# Side-chain changes in a nanobody directed at a DUF3168 protein

A surface that mixes exposed hydrocarbon, charged side chains and open backbone requires a binder to cover nonpolar patches without stranding polar groups. The helices and loops of this site, on a DUF3168 domain-containing protein from Bacteroidota, posed that problem. All structures and binding effects described here came from computation rather than measurement.

Target: MALKTSFDTDALLYGILSRSPLKAALSGGIYVGDDRPDDSAAEDVVINTLALTQEYHPQRGVSNVNVYVSDKAVRVGGAEQFVADRVRLRMLTDMAVEELRAAHVTGLALTIESQTVLKAEGVRQHFTNIRVSWNIQG

Starting nanobody: QVQLVETGGGLVQAGGSLRLSCATSGFTVSTAIMGWYRQAPGKERELVASIYPSGTTYYADSVKGRFTISRDNAKNTISLEMNSLKPDDTAVYYCNILAYTDGFIDNWGQGTQVTVSS

The predicted pose of the binder on its target:
Amino acid sequence: MALKTSFDTDALLYGILSRSPLKAALSGGIYVGDDRPDDSAAEDVVINTLALTQEYHPQRGVSNVNVYVSDKAVRVGGAEQFVADRVRLRMLTDMAVEELRAAHVTGLALTIESQTVLKAEGVRQHFTNIRVSWNIQG
Amino acid sequence: QVQLVETGGGLVQAGGSLRLSCATSGFTVSTAIMGWYRQAPGKERELVASIYPSGTTYYADSVKGRFTISRDNAKNTISLEMNSLKPDDTAVYYCNILAYTDGFIDNWGQGTQVTVSS
């Protein structure tokens, strides 16, 4: 089998997530890299392959799946502030993780390495960074 | 082999209720993402509700608050309780596994007809 590229791993993640209830639940869309609209304030998923070995099989790689959710307005000490919507983040993140775990693609394995909730820059959103690793036997 | 059999459809007046059931074999429902779909004549099949292994559920906006998906692990079945039915809910209802696979086989059952009269 020919070696996979980072474009192949991006396309596979897109396929797994776009054909699922997660896609229907999002107020926005699923995007690869910079394809997310710059001004989006919607619930979006962004896929980014960070590295994939290119010498021989087995190939090893890492991708991010970032699930974006708008913040909630709350009052803290009499002032309004914006905090993570942890209920919504958990719901959409759990859907993404379970869809990734349920996927079957011959000759490769996806593993969920970690999750981290981070504040998005420039918008009132938080996102879950889901780090996935690849083992591609060919 | 995976098999799915939908039951519980019928004719009901608007505002009524029905409970659909999906008998499965060849896999364990508690480890699968399961969904209910519907297809009205001349329309594409649409996802109505789903249940994940964790118990997380999803509902299409058109049915939120009226439909409830549930799972019975002992019987290896999923169900769709449909309340406050509207004529727009008229369709053939199907259950299926929701998973990506590069070897996907279209494994739809016969479905069960739901008809809501006004």
């Amino acid at each position: 089998m020919a070696l996979k590229t980072s474009f192949d791993t991006d396309a596979l993640l897109y396929g797994i997530l776009s054909r699922s209830p997660l896609k229907a639940a999002l107020s926005g869309g699923i995007y690869v890299g910079d394809d997310r609209p710059d001004d989006s304030a919607a619930e979006d998923v962004v896929i980014n392959t960070l590295a994939l070995t290119q010498e021989y099989h087995p190939q090893r790689g890492v991708s991010n799946v970032n699930v974006y959710v708008s913040d909630k307005a709350v009052r803290v000490g009499g002032a309004e502030q914006f905090v993570a919507d942890r209920v919504r983040l958990r719901m959409l993140t759990d859907m993404a993780v379970e869809e990734l775990r349920a996927a079957h693609v011959t000759g490769l394995a996806l593993t969920i390495e970690s999750q981290t909730v981070l504040k998005a820059e420039g918008v009132r959103q938080h996102f879950t960074n889901i780090r996935v690793s690849w083992n591609i036997q060919g | 082999q995976v098999q799915l059999v939908e039951t519980g459809g019928g004719l009901v007046q608007a505002g009524g209720s029905l409970r659909l059931s999906c008998a499965t074999s060849g896999f364990t429902v508690s480890t699968a993402i399961m969904g209910w779909y519907r297809q009205a004549p001349g329309k594409e099949r649409e996802l109505v509700a789903s249940i994940y292994p964790s118990g997380t559920t999803y509902y299409a906006d058109s049915v939120k608050g009226r439909f409830t998906i549930s799972r019975d692990n002992a019987k290896n079945t999923i169900s769709l309780e449909m309340n406050s039915l509207k004529p727009d809910d008229t369709a053939v209802y199907y259950c299926n596994i929701l998973a990506y696979t590069d070897g996907f086989i279209d494994n739809w059952g016969q479905g069960t007809q739901v008809t809501v009269s006004s």

Residues were numbered sequentially along each chain, without an antibody numbering scheme. Every change was made to the binder, and each mutant was built from and compared with the incumbent, the best design up to that point.

## The glutamate pair and the target loop

In the starting binder, Ile33→Ala/Tyr52→Leu/Thr101→Gly/Asp102→Gly greatly reduced predicted binding. Binder Tyr52, in CDR2, had lain against target Pro21, Met95, Glu98 and Glu99, hydrogen-bonding to Glu99, which binder Ile33 also touched. Binder Asp102, in CDR3, had hydrogen-bonded to target His104 and Thr106. The mutant could not be placed reliably, plausibly because both polar attachments were weakened.

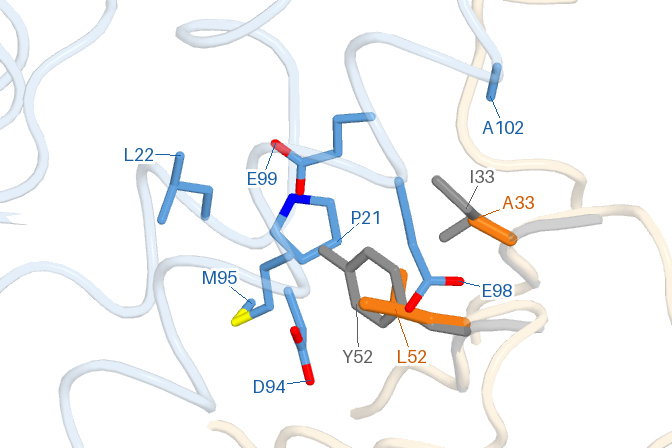
Tyr52→Leu and Ile33→Ala overlaid on the incumbent's pose near target Pro21, Glu98 and Glu99, with old side chains gray, new ones orange and target residues blue. These views use one predicted model apiece and draw its polar contacts as dashes; the text goes by what most predictions agree on, which may be fewer bonds.

With Tyr52→Asn/Pro53→Ala/Tyr100→Arg/Asp102→Leu, computed affinity was sharply lowered. Binder Tyr100, in CDR3, had covered target Gly15, Ile16, Arg19, Ala103 and Val105. Arginine would bring like charge near target Arg19, but with four changes and no credible pose, the cause remained open.

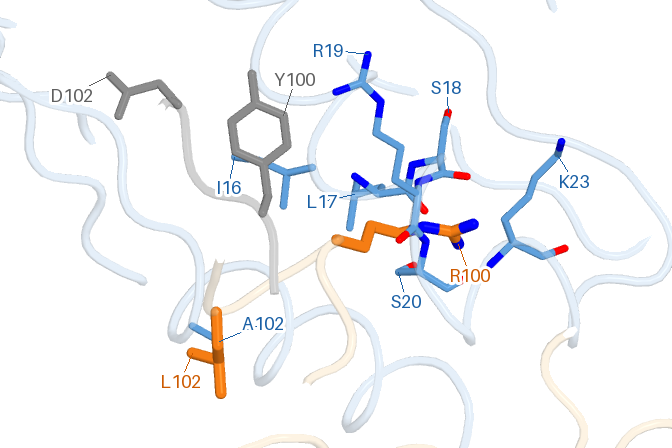
Tyr100→Arg and Asp102→Leu overlaid on the incumbent's pose near target Ile16, Arg19 and Ala102.

The Ser50→Trp/Tyr58→Trp/Tyr100→Gln/Asp102→Glu mutant's predicted affinity sank below the incumbent's. Its binding mode was unresolved. Two bulky rings replaced CDR2 residues that had touched target Pro21, while position 100 lost its ring. Glutamate kept the charge at binder position 102, but may have been too long to bond with target Thr106.

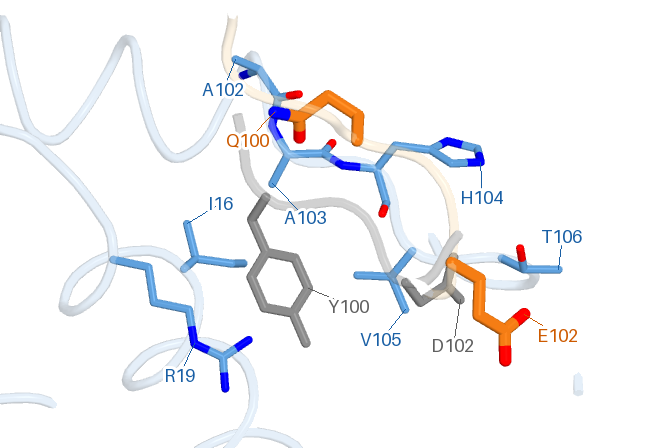
Tyr100→Gln and Asp102→Glu overlaid on the incumbent's pose near target His104, Val105 and Thr106.

Tyr52→Arg alone rendered the modelled binder far less sticky toward the target. Although a cation might seem suited to target Glu98 and Glu99, no convincing complex emerged. The site apparently needed tyrosine's flat ring and hydrogen bond more than an opposite charge.

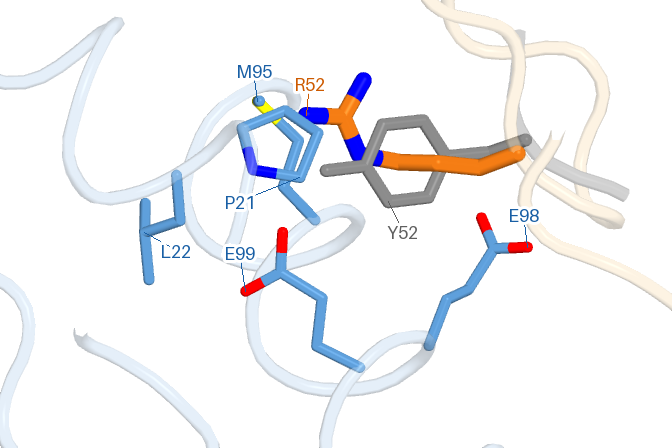
Tyr52→Arg overlaid on the incumbent's pose near target Met95, Glu98 and Glu99.

Swapping in Asp102→His gave a much weaker predicted binder. The aspartate had paired its backbone with target His104, rested on Val105 and Thr106, and hydrogen-bonded to both backbone and side chain of Thr106. The mutant lacked a dependable pose, suggesting that an imidazole could not replace this compact carboxylate. The starting design remained the incumbent.

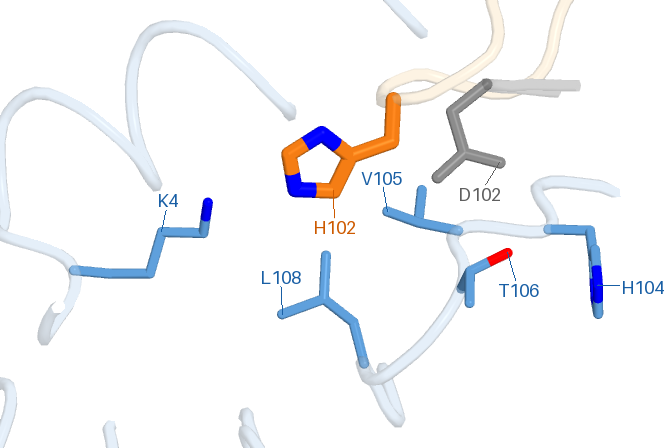
Asp102→His beside target His104, Val105 and Thr106.

## The surface around Arg19 and Pro21

In this binder, Ile33→His boosted predicted binding. In CDR1, isoleucine had only rested against target Glu99; histidine also hydrogen-bonded to it and reached Pro21, which may explain the gain. As the pose shifted, binder Pro53 met target Ala102 and binder Thr56 bonded to target Glu98. Binder Tyr52 left target Pro21 and Met95, and binder Ser54 lost its backbone bond to Glu98. This mutant became the incumbent.

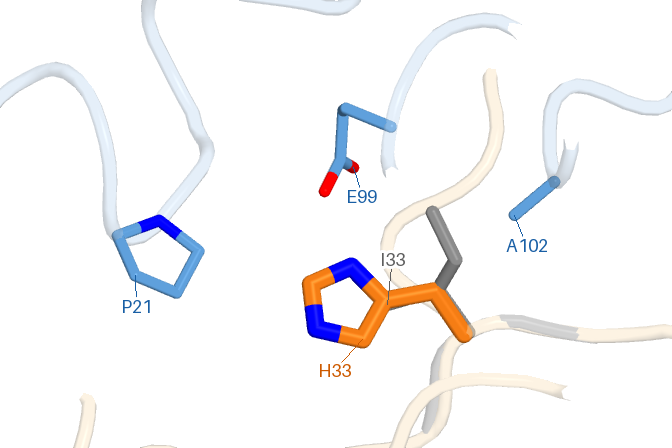
Ile33→His near target Pro21, Glu99 and Ala102, with the old binder overlaid on the new pose.

With Thr101→Tyr, computed affinity was neither appreciably raised nor lowered. The CDR3 threonine had touched target Val105; tyrosine kept that contact, reached Gly15 and paired its backbone with target His104. Binder His33 no longer packed against target Glu99, perhaps offsetting these gains. The change was dropped.

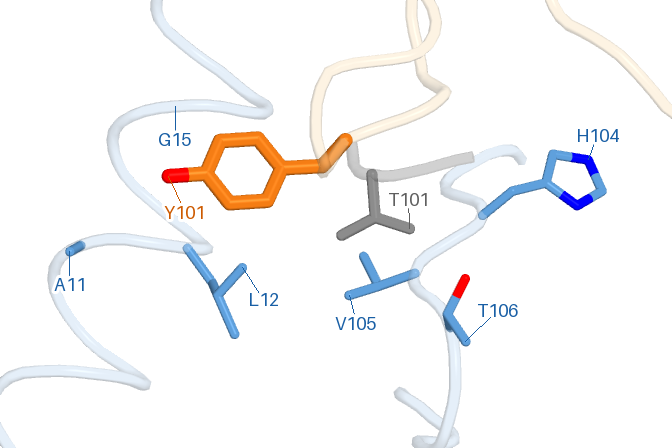
Thr101→Tyr near target Gly15, His104 and Val105.

The Ser50→Trp/Pro53→Tyr/Tyr58→Leu/Ile105→Trp mutant's predicted affinity stayed about level with the incumbent's. Binder Trp105 spread across target Leu12, Gly15, Ile16 and Arg19, where isoleucine had touched only Arg19, and binder Trp50 covered target Ser20 and Pro21. In the shifted pose, however, binder His33 lost target Pro21 and traded its Glu99 hydrogen bond for one to the Glu98 backbone. Added bulk brought no net benefit, and the incumbent stood.

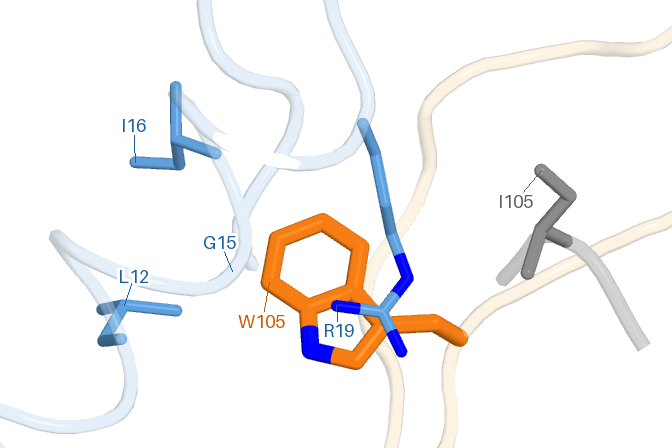
Ile105→Trp near target Leu12, Gly15, Ile16 and Arg19, with the old binder overlaid on the new pose.

His33→Ile/Tyr52→Arg/Ile105→Thr left the modelled binder much less adherent. No pose was trustworthy. Both residues that had hydrogen-bonded to target Glu99 were replaced, and the side chain against target Arg19 was shortened. Given its earlier effect alone, Tyr52→Arg may have sufficed to cause the loss.

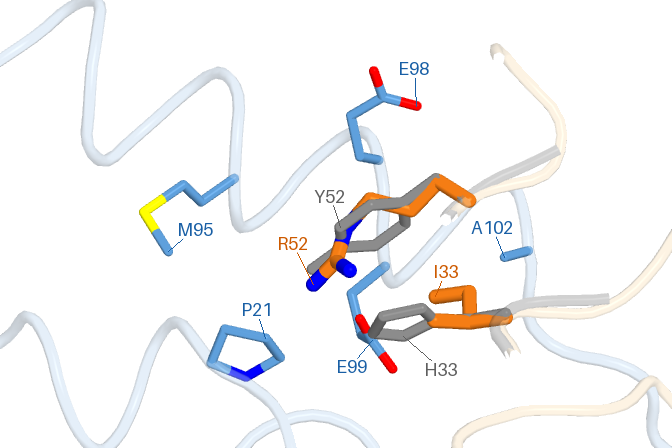
Tyr52→Arg and His33→Ile overlaid on the incumbent's pose near target Pro21, Glu98 and Glu99.

Introducing Val29→Ile/His33→Ile/Tyr58→Phe/Leu98→Val produced a far stronger predicted binder. The pose shifted, and binder Phe58 lay on target Met91, Asp94 and Met95, whereas tyrosine had touched Pro21. A ring without a hydroxyl plausibly suited the two methionines. Binder Ile33 gave up histidine's hydrogen bond but contacted target Pro21, Glu99 and Ala102. Binder Val98 settled against target Arg19, which leucine had only grazed, while position 29 made no lasting contact. No single change could be credited, and all four were carried forward.

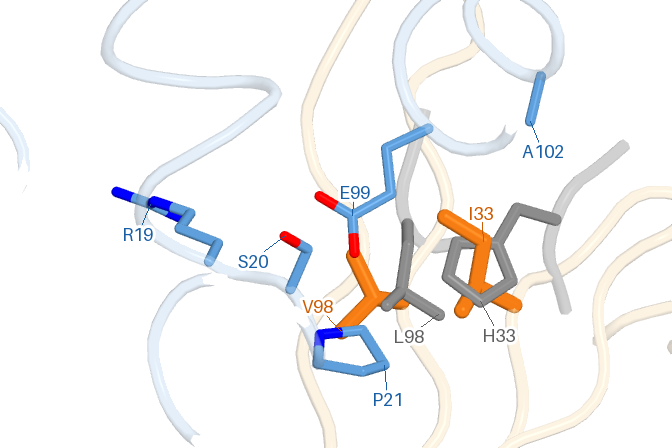
His33→Ile and Leu98→Val near target Arg19, Pro21, Glu99 and Ala102.

In the new incumbent, Phe104→Tyr did not materially alter predicted binding. The CDR3 phenylalanine had covered target Gly15, Ile16 and Arg19. Tyrosine retained only Arg19, adding a hydrogen bond to its backbone, while binder Tyr100 picked up Gly15. The exchange appeared even, and phenylalanine was kept.

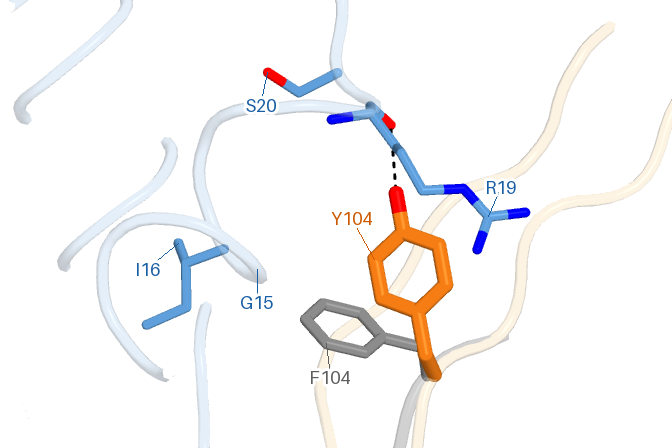
Phe104→Tyr near target Gly15, Ile16 and Arg19.

## CDR2 and the helix bearing Met95

With Ile33→Tyr/Pro53→Met/Phe58→Ile/Tyr100→Leu, computed affinity fell steeply. The mutant had no reliable placement. It lost the ring on the target methionines and that of binder Tyr100, which by then lay on target Leu12, Ala103 and Val105. Larger side chains at 33 and 53 may also have crowded target Ala102.

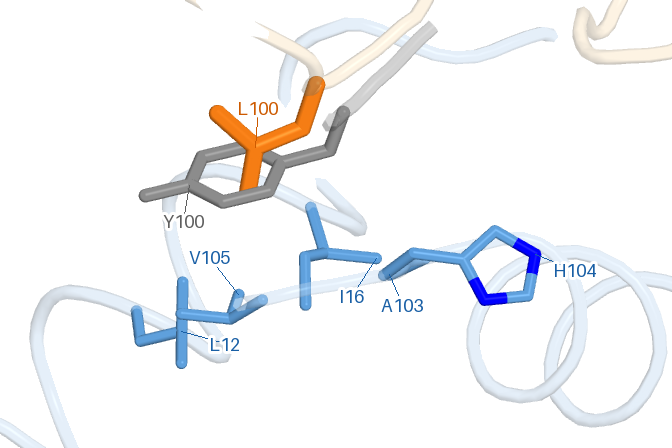
Tyr100→Leu overlaid on the incumbent's pose near target Leu12, Ala103 and Val105.

The Ile33→Met/Ser50→Arg/Tyr52→Arg/Val98→Glu mutant's predicted affinity dropped far below the incumbent's. Binder Ser50 had sat against target Pro21, and binder Val98 against target Arg19. Potential salt bridges to that arginine and the target glutamates yielded no settled pose, and burying three new charges may have been costly.

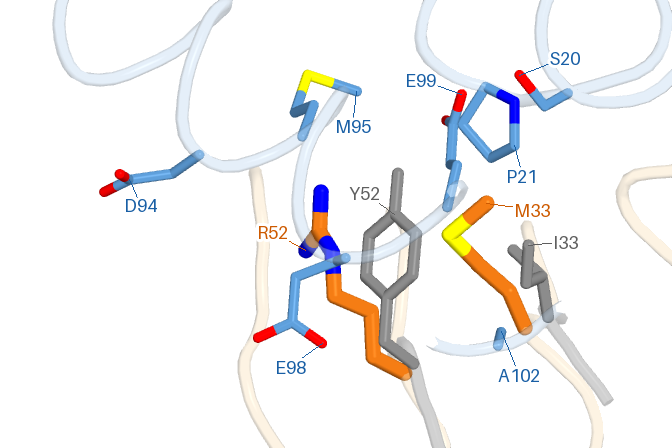
Tyr52→Arg and Ile33→Met overlaid on the incumbent's pose near target Pro21, Glu98 and Glu99.

Tyr52→Glu/Asp102→Thr/Phe104→Ile made the binder far less sticky in the prediction. The complex was again undefined. Glutamate at 52 would probably repel target Glu98 and Glu99, and the other changes removed the carboxylate beside target Thr106 and the ring over target Ile16.

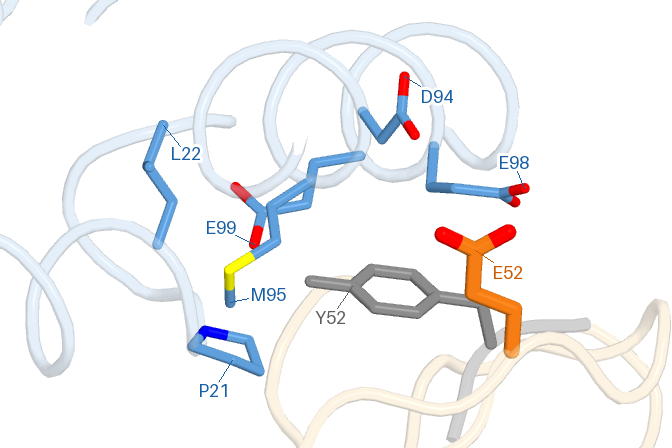
Tyr52→Glu overlaid on the incumbent's pose near target Met95, Glu98 and Glu99.

With Thr56→Phe/Thr57→Ile/Thr101→His swapped in, the design ended up a stronger predicted binder. Binder Phe56 gave up threonine's hydrogen bond to target Glu98 but lay across Asp94, Met95 and Glu98, as binder Phe58 withdrew from Asp94. Binder His101 rested on target His104, which threonine had merely brushed, and Ile57 made no persistent contact. Broader coverage probably helped, though the contributions were not separated. All three changes were retained.

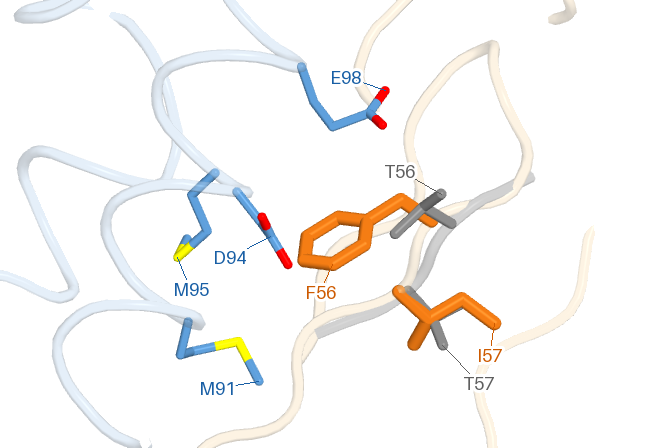
Thr56→Phe and Thr57→Ile near target Met91, Asp94, Met95 and Glu98.

## The interface as a whole

That mutant was the best overall, with a confidently modelled interface and predicted binding far above the start. Its net changes were Val29→Ile/Thr56→Phe/Thr57→Ile/Tyr58→Phe/Leu98→Val/Thr101→His.

Final nanobody: QVQLVETGGGLVQAGGSLRLSCATSGFTISTAIMGWYRQAPGKERELVASIYPSGFIFYADSVKGRFTISRDNAKNTISLEMNSLKPDDTAVYYCNIVAYHDGFIDNWGQGTQVTVSS

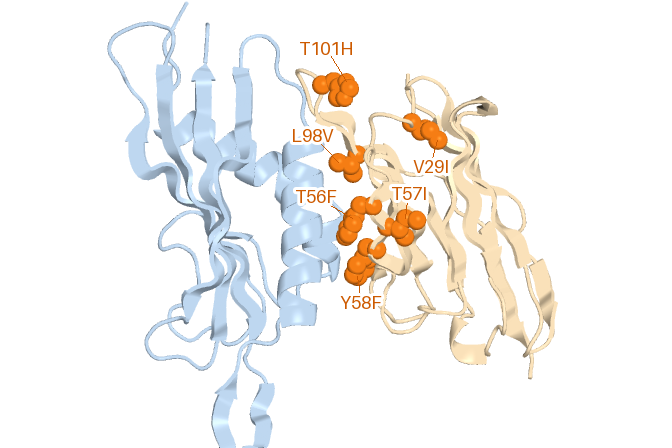
The final complex, with the target pale blue, the binder pale orange and side chains differing from the start shown as orange spheres.

The predictions favored two polar anchors on the binder: Tyr52 against target Glu98 and Glu99, and Asp102 along target His104 to Thr106. Every mutant replacing either fared worse, although only Tyr52→Arg and Asp102→His were tested alone. Binder Tyr100 also appeared worth keeping, but was only ever changed alongside other residues.

Around these anchors, the favored design placed phenylalanines at 56 and 58 on the target's Met95 helix, compact nonpolar side chains at 33 and 98 against target Pro21 and Arg19, histidine at 101 against target His104, and an aromatic ring at 104 against target Arg19. Position 33 depended on context, since histidine had been preferred in the starting background. The predictions argued against trading the Tyr52 ring for a charge, even a complementary one, and against assuming that extra bulk or another hydrogen bond would improve binding.